# Nanobody substitutions against a Paracoccaceae antibiotic biosynthesis monooxygenase

One arginine on a β-strand of the target, an antibiotic biosynthesis monooxygenase from Paracoccaceae, met three consecutive residues of the starting nanobody, offering both backbone hydrogen bonds and a surface to pack against.

Target sequence: MRTVTLSGFLIARSLEEADRIAALLPAHAASTRAEPGCLSFEVWRSQADPVRFAVREVFADRAAFDRHQEALAASPWGRATSGVPRDYRITEGLAPAVLRGPVRPRERE

Starting nanobody: DVQLVESGGGLVQPGGSLRLSCAASGFTIIDYVMSWFRQAPGKEREFIGAIIWRANSKYYAVSEKGRFTISRDNSKNTLYLQMNSLRPEDTAVYYCAAKKGPLKILSSDSQDYWGQGTLVTVSS

Folding the sequences together gives this model.
């Protein structure tokens, strides 16, 4: 099985935009974690640079990742963040089914 | 009429650099997901990276993204791939692709338009 791992940053263009994104995040995270094939979904707002959101997502396979991208496009989160720059890395098939590690930055909101 | 034309491929020694270009006509690249794929002999096309429309969001498949950088020049309607520290494993035909919307970014089957490709050979 080839997992799909996405990691990187979502970078709001202003603090006001970051606040709007953060307000939508709990519902988006809950919906994403409920998707079949979502193994992990984590987004953290950087305390040191509050326009930056660290992102790490793991999906069971490419089909699960594609379904998430489809749901994202139709979601309030997707519409609110469509203009927001991202710098992401995507890796397929390198990770075991369970990902462990200290990828989560220590940040306060 | 839609056309994507890749250029900039060629023969380069290991450790070298190349900059690929993809000139688009018939549509405005800022409104599309613009992607690079490559295909080595006997292998399927593999996703390299994408830049998504107005947000300039960048998605990379290669684990060492510092070697490859995707960019665009919207005034020239042109997509670029800067490739540094090239290795023999990077030898492939490199393709520019375009699709409307963010769905199935990794899939070669979902692209609306393809260029004809430009060959990159990394060899001693």
């Amino acid at each position: 099985m080839r997992t799909v791992t996405l990691s990187g940053f979502l970078i709001a263009r202003s603090l006001e935009e970051a606040d709007r994104i953060a307000a939508l995040l709990p519902a988006h995270a809950a919906s994403t974690r409920a998707e079949p094939g979502c193994l992990s979904f984590e987004v953290w707002r950087s305390q040191a640079d509050p326009v930056r959101f660290a992102v790490r997502e793991v999906f069971a396979d490419r089909a699960a990742f594609d379904r998430h991208q489809e749901a994202l496009a139709a979601s309030p989160w997707g519409r609110a963040t469509s203009g927001v720059p991202r710098d992401y890395r995507i890796t397929e098939g390198l990770a075991p089914a369970v990902l462990r590690g200290p990828v989560r930055p220590r940040e306060r909101e | 009429d839609v056309q994507l034309v890749e250029s900039g491929g060629g023969l380069v020694q290991p450790g070298g650099s190349l900059r690929l270009s993809c000139a688009a006509s018939g549509f405005t690249i800022i409104d599309y997901v613009m992607s690079w794929f490559r295909q080595a002999p006997g292998k399927e096309r593999e996703f390299i990276g994408a830049i998504i429309w107005r947000a300039n969001s960048k998605y990379y498949a290669v684990s060492e993204k510092g070697r490859f950088t995707i960019s665009r020049d919207n005034s020239k309607n042109t997509l670029y791939l800067q490739m540094n520290s090239l290795r023999p494993e990077d030898t492939a035909v490199y393709y520019c692709a375009a699709k409307k919307g963010p769905l199935k970014i990794l899939s070669s089957d979902s692209q609306d338009y393809w260029g004809q490709g430009t060959l990159v050979t990394v060899s001693s």

That residue was Arg86, numbering each chain sequentially rather than by antibody convention. Binder Lys58 and Tyr60 paired backbone to backbone with target Arg86, Tyr88 and Ile90, while CDR3 lay against the target helix bearing Arg62, Phe65, Asp66 and Glu70. All structures and binding effects here are model predictions, and experiments might show otherwise. Every substitution was in the binder, and the starting nanobody was the first working design.

## Mutant 1: Y59K and S107D

Tyr59 in CDR2 lay against target Leu6, Arg86, Tyr88 and Ile90, while Ser107 in CDR3 grazed target Arg62. After Y59K and S107D, the nanobody was predicted to bind far more loosely. No reliable pose emerged. Putting a charge on a largely hydrophobic patch was a plausible cause, though the two effects could not be separated.

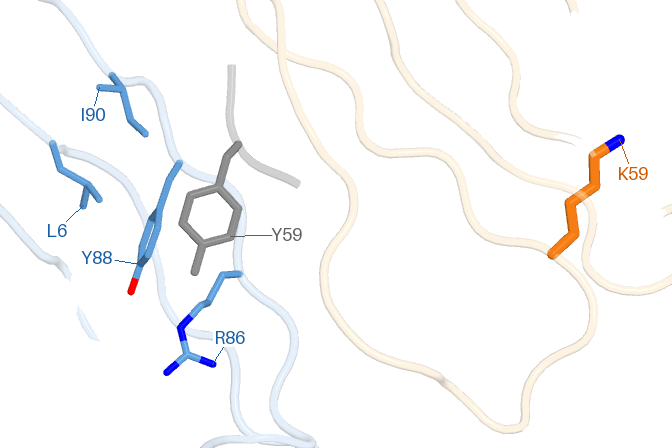
Y59K laid onto the earlier pose, with the old side chain gray, the new one orange, and target Leu6, Arg86, Tyr88 and Ile90 blue. Only one of the repeated predictions is pictured each time, with dashes for its possible hydrogen bonds; a bond that most other predictions lack is treated as absent in the text.

## Mutant 2: S57N and L106G

Ser57 in CDR2 hydrogen-bonded to the backbone of target Val84 and Arg86, and Leu106 in CDR3 packed against target Arg62, Phe65 and Ile90. The binder with S57N and L106G was predicted to fall far short of the working design. It could not be placed with confidence, perhaps because a close polar fit and a hydrophobic contact were disturbed together.

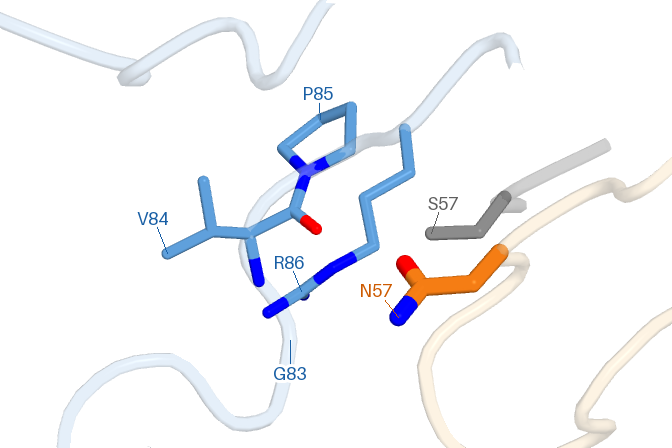
S57N beside target Gly83, Val84, Pro85 and Arg86.

## Mutant 3: A55S

Ala55 in CDR2 rested on target loop residues Gly83 and Val84. Applied to the working design, A55S strongly favored predicted binding, and it was carried forward.

Ser55 kept only the Gly83 contact. Elsewhere, binder Lys104 gained a salt bridge to target Glu70, while binder Tyr59 and Leu106 lost their packing against target Arg86 and Phe65, respectively. A small hydroxyl may suit exposed loop backbone, but the local contacts did not explain so large a gain.

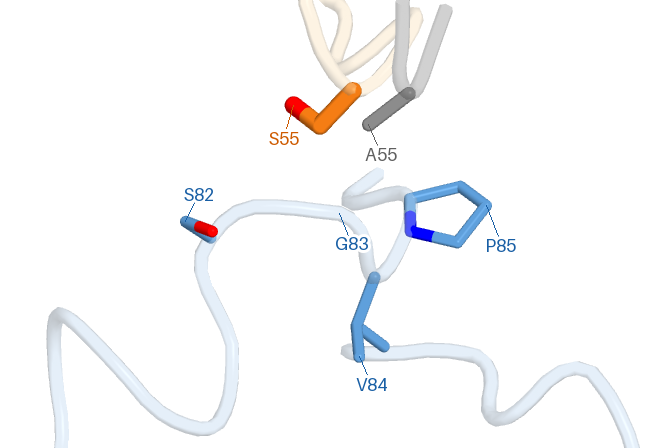
A55S beside target Ser82, Gly83, Val84 and Pro85.

## Mutant 4: N56I and S57E

Asn56 in CDR2 brushed target Pro85 and Arg86, next to the hydrogen bonds made by binder Ser57. N56I with S57E amounted to a severe predicted impairment. The model found no convincing pose. Glutamate, which is longer than serine and cannot replace its hydroxyl as a donor, was the likelier culprit.

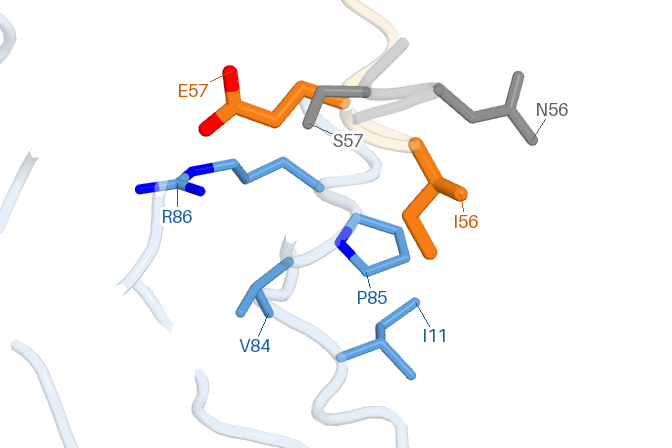
S57E and N56I laid onto the earlier pose, near target Ile11, Val84, Pro85 and Arg86.

## Mutant 5: N56D and I105F

Binder Asn56 made only its glancing contacts, whereas Ile105 in CDR3 packed against target Phe65 and Ile90. By the model's reckoning, the mutant with N56D and I105F was a weaker binder than the working design.

Asp56 stayed peripheral, and Phe105 only skimmed target Gln69 and Ile90. Binder Lys104 lost its salt bridge, and Leu106 traded target Glu92 for Phe65. Either the looser packing at 105 or the new charge at 56 could have been responsible.

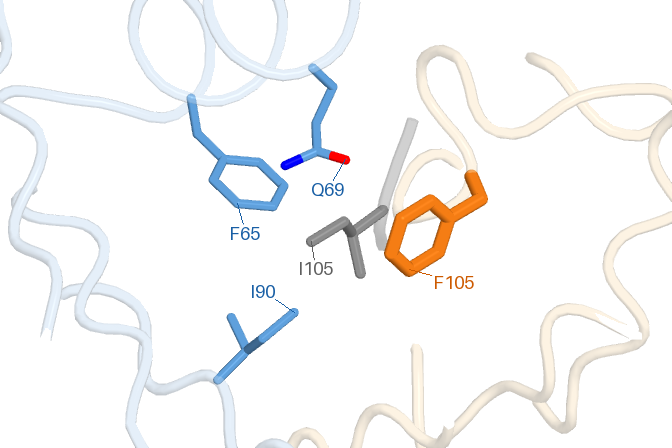
I105F beside target Phe65, Gln69 and Ile90.

## Mutant 6: L103I and Q111Y

In CDR3, Leu103 now just reached target Gln69, and Gln111 had no consistent target contact. L103I with Q111Y was computed to be favorable, and both joined the working design.

Ile103 packed against target Glu70, while Tyr111 remained unengaged. Binder Leu106 regained target Phe65, and binder Ser107 hydrogen-bonded to target Arg62, although the Lys104 salt bridge went. The β-branched isoleucine may have seated the loop better, but neither substitution was tested alone.

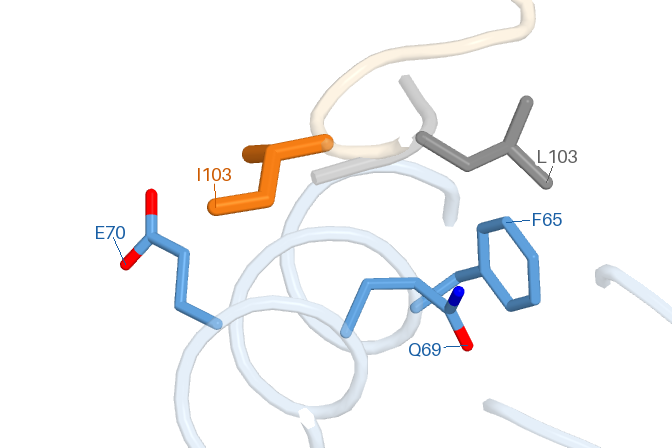
L103I beside target Phe65, Gln69 and Glu70.

## Mutant 7: L106G

Binder Leu106 now lay against target Phe65, Ile90 and Glu92. After L106G, the nanobody was expected to bind much more loosely. No dependable pose remained. Glycine presumably removed a hydrophobic bridge between the target's helix and strand, and may also have slackened CDR3.

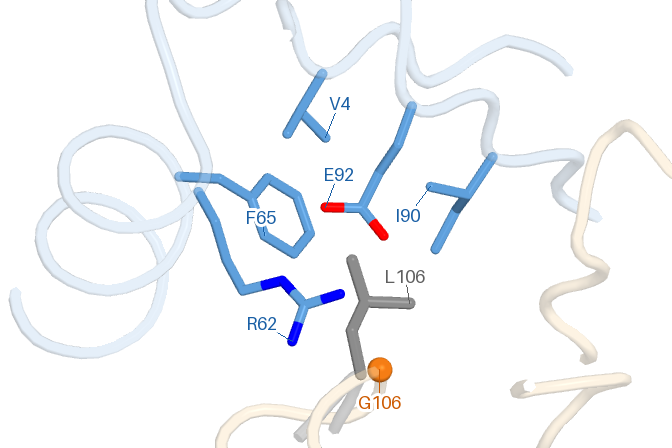
L106G laid onto the earlier pose, near target Val4, Arg62, Phe65, Ile90 and Glu92.

## Mutant 8: S57D

Binder Ser57 still held the backbone of target Val84 and Arg86. The binder with S57D badly underperformed the working design in the prediction. Its placement was uncertain, but the single change suggested that this stretch of backbone needed a small neutral donor and accommodated a carboxylate poorly.

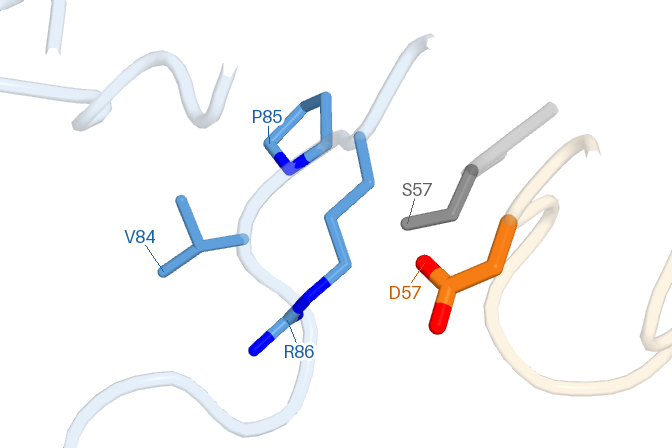
S57D beside target Val84, Pro85 and Arg86.

## Mutant 9: S57N and S107T

Both binder serines made hydrogen bonds, Ser57 to target Val84 and Arg86, and Ser107 to target Arg62. Applied together, S57N and S107T strongly disfavored modelled binding. Thr107 preserved its bond, whereas Asn57 held Arg86 but lost Val84. That pointed to the longer amide fitting poorly, without clearing the threonine.

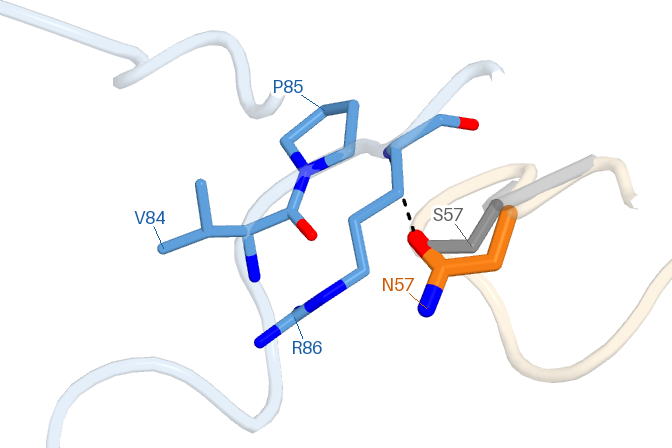
S57N beside target Val84, Pro85 and Arg86.

## Mutant 10: Y59F and K104Y

Binder Tyr59 sat on target Tyr88 and Ile90, and Lys104 in CDR3 lay against target Asp66. Y59F with K104Y came out as a large predicted impairment.

Both new residues kept those contacts, and Tyr104 added a hydrogen bond to target Glu70, though binder Leu106 left target Glu92. These changes hardly explained the result. The missing hydroxyl at 59, or the loss of positive charge beside an acidic helix, may have mattered.

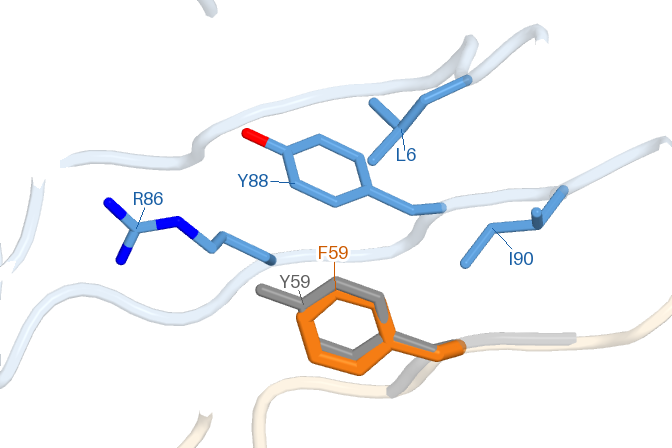
Y59F beside target Leu6, Arg86, Tyr88 and Ile90.

## Mutant 11: I103N and L106F

Binder Ile103 contacted target Glu70, and binder Leu106 covered target Phe65, Ile90 and Glu92. The model judged the mutant with I103N and L106F a far weaker binder.

Asn103 packed against target Gln69 and Glu70, hydrogen-bonding to the latter. Phe106 exchanged target Phe65 for Arg62, and binder Ser107 lost its hydrogen bond. The ring may have been too bulky for the leucine's place.

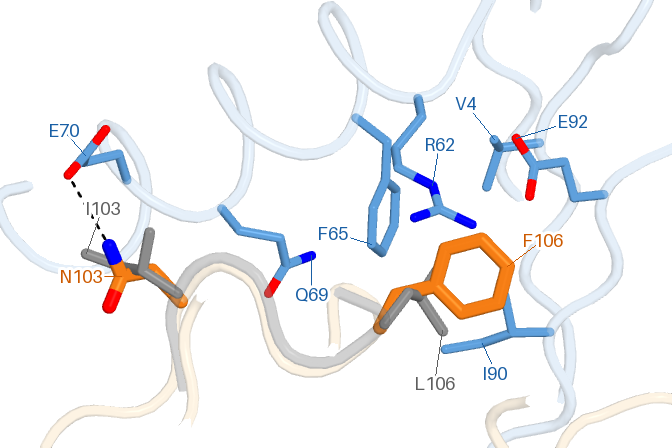
L106F and I103N with target Arg62, Phe65, Gln69, Glu70, Ile90 and Glu92.

## Mutant 12: P102L and I105F

In CDR3, Pro102 grazed target Gln69, and Ile105 by now only brushed target Phe65. P102L with I105F was favorable in the model, and both were kept.

Leu102 remained marginal, but Phe105 packed against target Phe65, Gln69 and Ile90, while binder Leu106 gave up target Glu92. The same phenylalanine had made little contact in mutant 5, so its fit apparently depended on the surrounding residues, possibly including the replacement of the rigid proline.

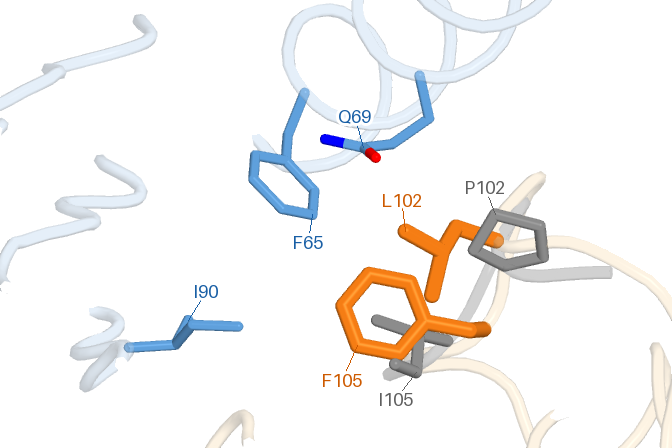
I105F and P102L beside target Phe65, Gln69 and Ile90.

## Mutant 13: R54N and K104G

Arg54 in CDR2 had no lasting target contact, while binder Lys104 leaned on target Asp66. After R54N and K104G, predicted binding was far looser.

Asn54 stayed unengaged, and Gly104 scarcely reached Asp66. Binder Ser55 lost target Gly83, and the binder's framework Val62 lost target Arg89. Removing two positive charges or making CDR3 more flexible could each have contributed.

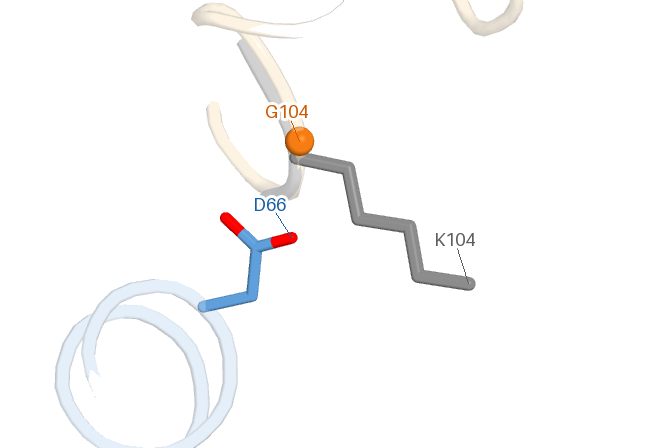
K104G beside target Asp66.

## Mutant 14: S57N and I103L

Binder Ser57 bridged target Val84 and Arg86, and binder Ile103 rested on target Glu70. The binder with S57N and I103L was computed to trail the working design by a wide margin. It had no trustworthy pose. Since earlier designs had docked with Leu103, suspicion fell mainly on the asparagine.

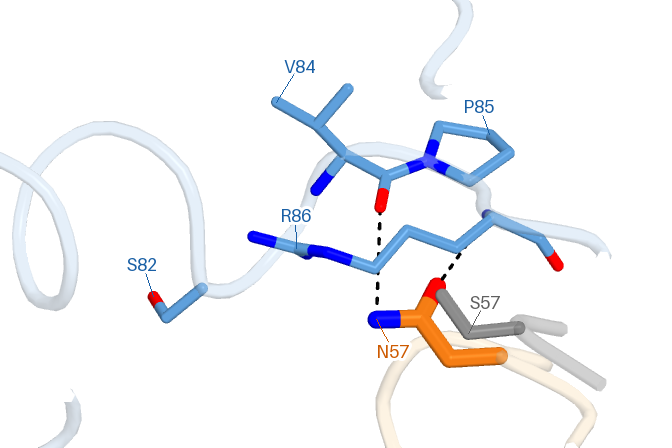
S57N beside target Ser82, Val84, Pro85 and Arg86.

## Mutant 15: S55T and L102N

Binder Ser55 touched target Gly83, and binder Leu102 skimmed target Gln69. Applied to the working design, S55T and L102N heavily disfavored predicted binding.

Both contacts survived, and binder Ile103 gained target Gln69 while Lys104 recovered its salt bridge. However, binder Ser57 and Ser107 lost their hydrogen bonds to target Val84 and Arg62, respectively, and binder Phe105 left Gln69. Both loops seemed to have shifted.

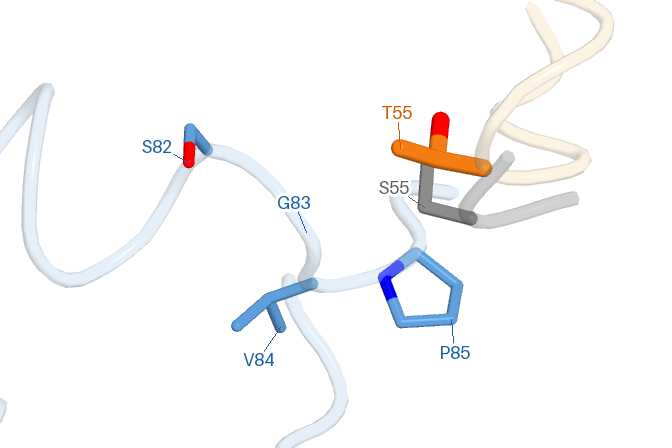
S55T beside target Ser82, Gly83, Val84 and Pro85.

## Mutant 16: L106I

Binder Leu106 packed against target Phe65 and Ile90, and its backbone hydrogen-bonded to target Arg62. L106I was a major impairment in the model.

Ile106 touched Arg62 and Phe65 but lost Ile90 and the hydrogen bond. Binder Val62 also stopped packing against target Arg89 and Ile90. Because the two side chains are isomers, shape probably mattered here beyond simple hydrophobicity.

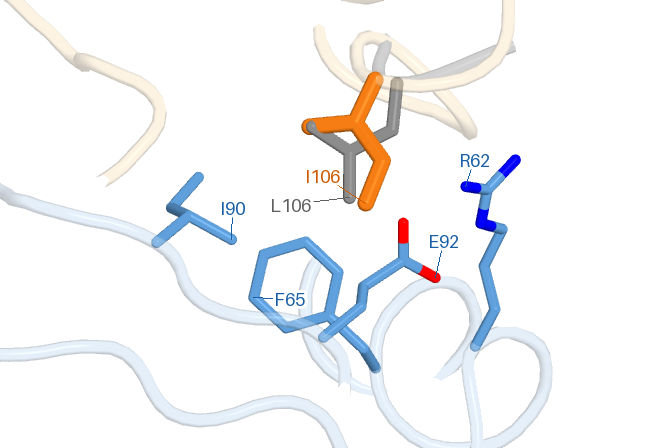
L106I beside target Arg62, Phe65, Ile90 and Glu92.

## Mutant 17: Y59E and L102D

Binder Tyr59 covered target Leu6, Tyr88 and Ile90, while binder Leu102 lay at the edge of target Gln69. By the model's estimate, Y59E with L102D made a far weaker binder.

The nanobody adopted a different pose, with salt bridges from Glu59 to target Arg89 and from Asp102 to target Arg86. Those ion pairs apparently could not make up for the original packing.

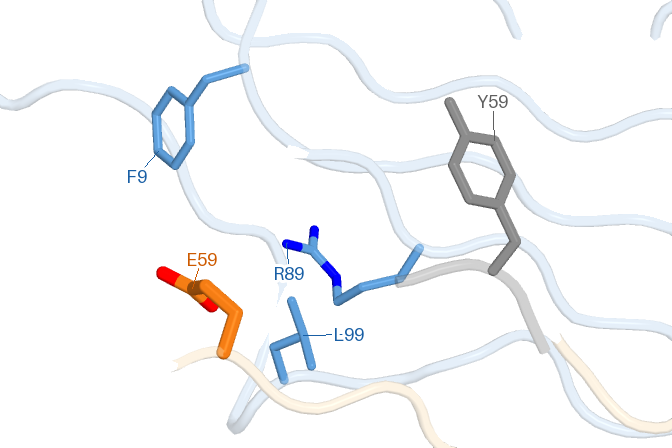
Y59E with the old binder laid onto the new pose, near target Phe9, Arg89 and Leu99.

## Mutant 18: L102V

Binder Leu102 had only its light contact with target Gln69. L102V was predicted to be unfavorable. Val102 touched Gln69 just as lightly, so the contacts offered no explanation, although β-branching might have altered the loop's preferred shape.

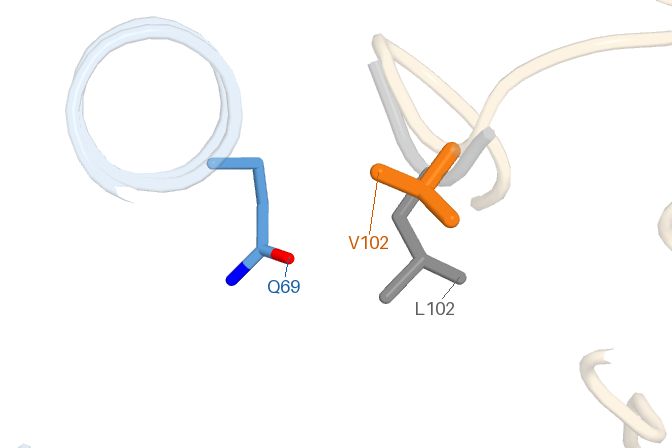
L102V beside target Gln69.

## What this target wanted from a binder

The best design was mutant 12, which carried A55S, P102L, L103I, I105F and Q111Y and was predicted to bind far better than the starting nanobody.

Final sequence: DVQLVESGGGLVQPGGSLRLSCAASGFTIIDYVMSWFRQAPGKEREFIGAIIWRSNSKYYAVSEKGRFTISRDNSKNTLYLQMNSLRPEDTAVYYCAAKKGLIKFLSSDSYDYWGQGTLVTVSS

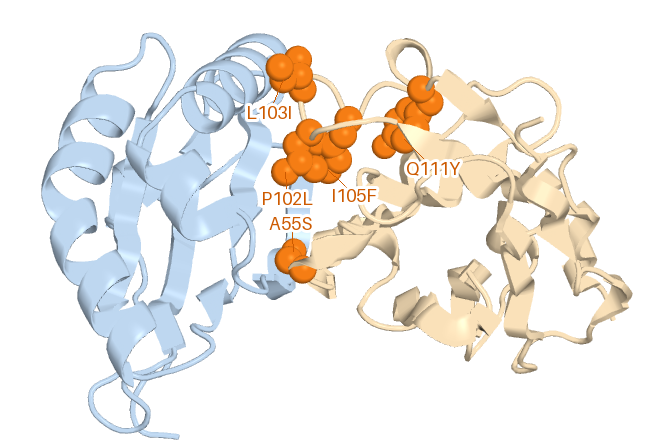
The final complex, with the target pale blue, the binder pale orange, and side chains that differ from the start as orange spheres.

In this confidently modelled interface, the backbones of binder Lys58, Tyr60 and Val62 paired with the target strand from Arg86 to Ile90. Beside that pairing, the predictions favored small serines at binder positions 55 and 57, the first against target Gly83 and the second bonded to the backbone of target Val84 and Arg86. They also favored tyrosine at 59 over target Leu6, Tyr88 and Ile90, though it was never changed alone.

In CDR3, the clearest preference was for leucine at 106, spanning target Phe65 and Ile90, and leucine also outranked valine at 102. Paired substitutions gave less direct support to binder Ile103 against target Glu70, Lys104 near target Asp66, Phe105 on the hydrophobic patch, and Ser107 bonded to target Arg62.

The predictions disfavored larger or acidic residues at binder position 57, glycine or a reshaped side chain at 106, and the combinations that put a charge at 59 or removed Lys104. Extra salt bridges and hydrogen bonds were a poor guide, since several mutants gained one and were still predicted to bind far more weakly.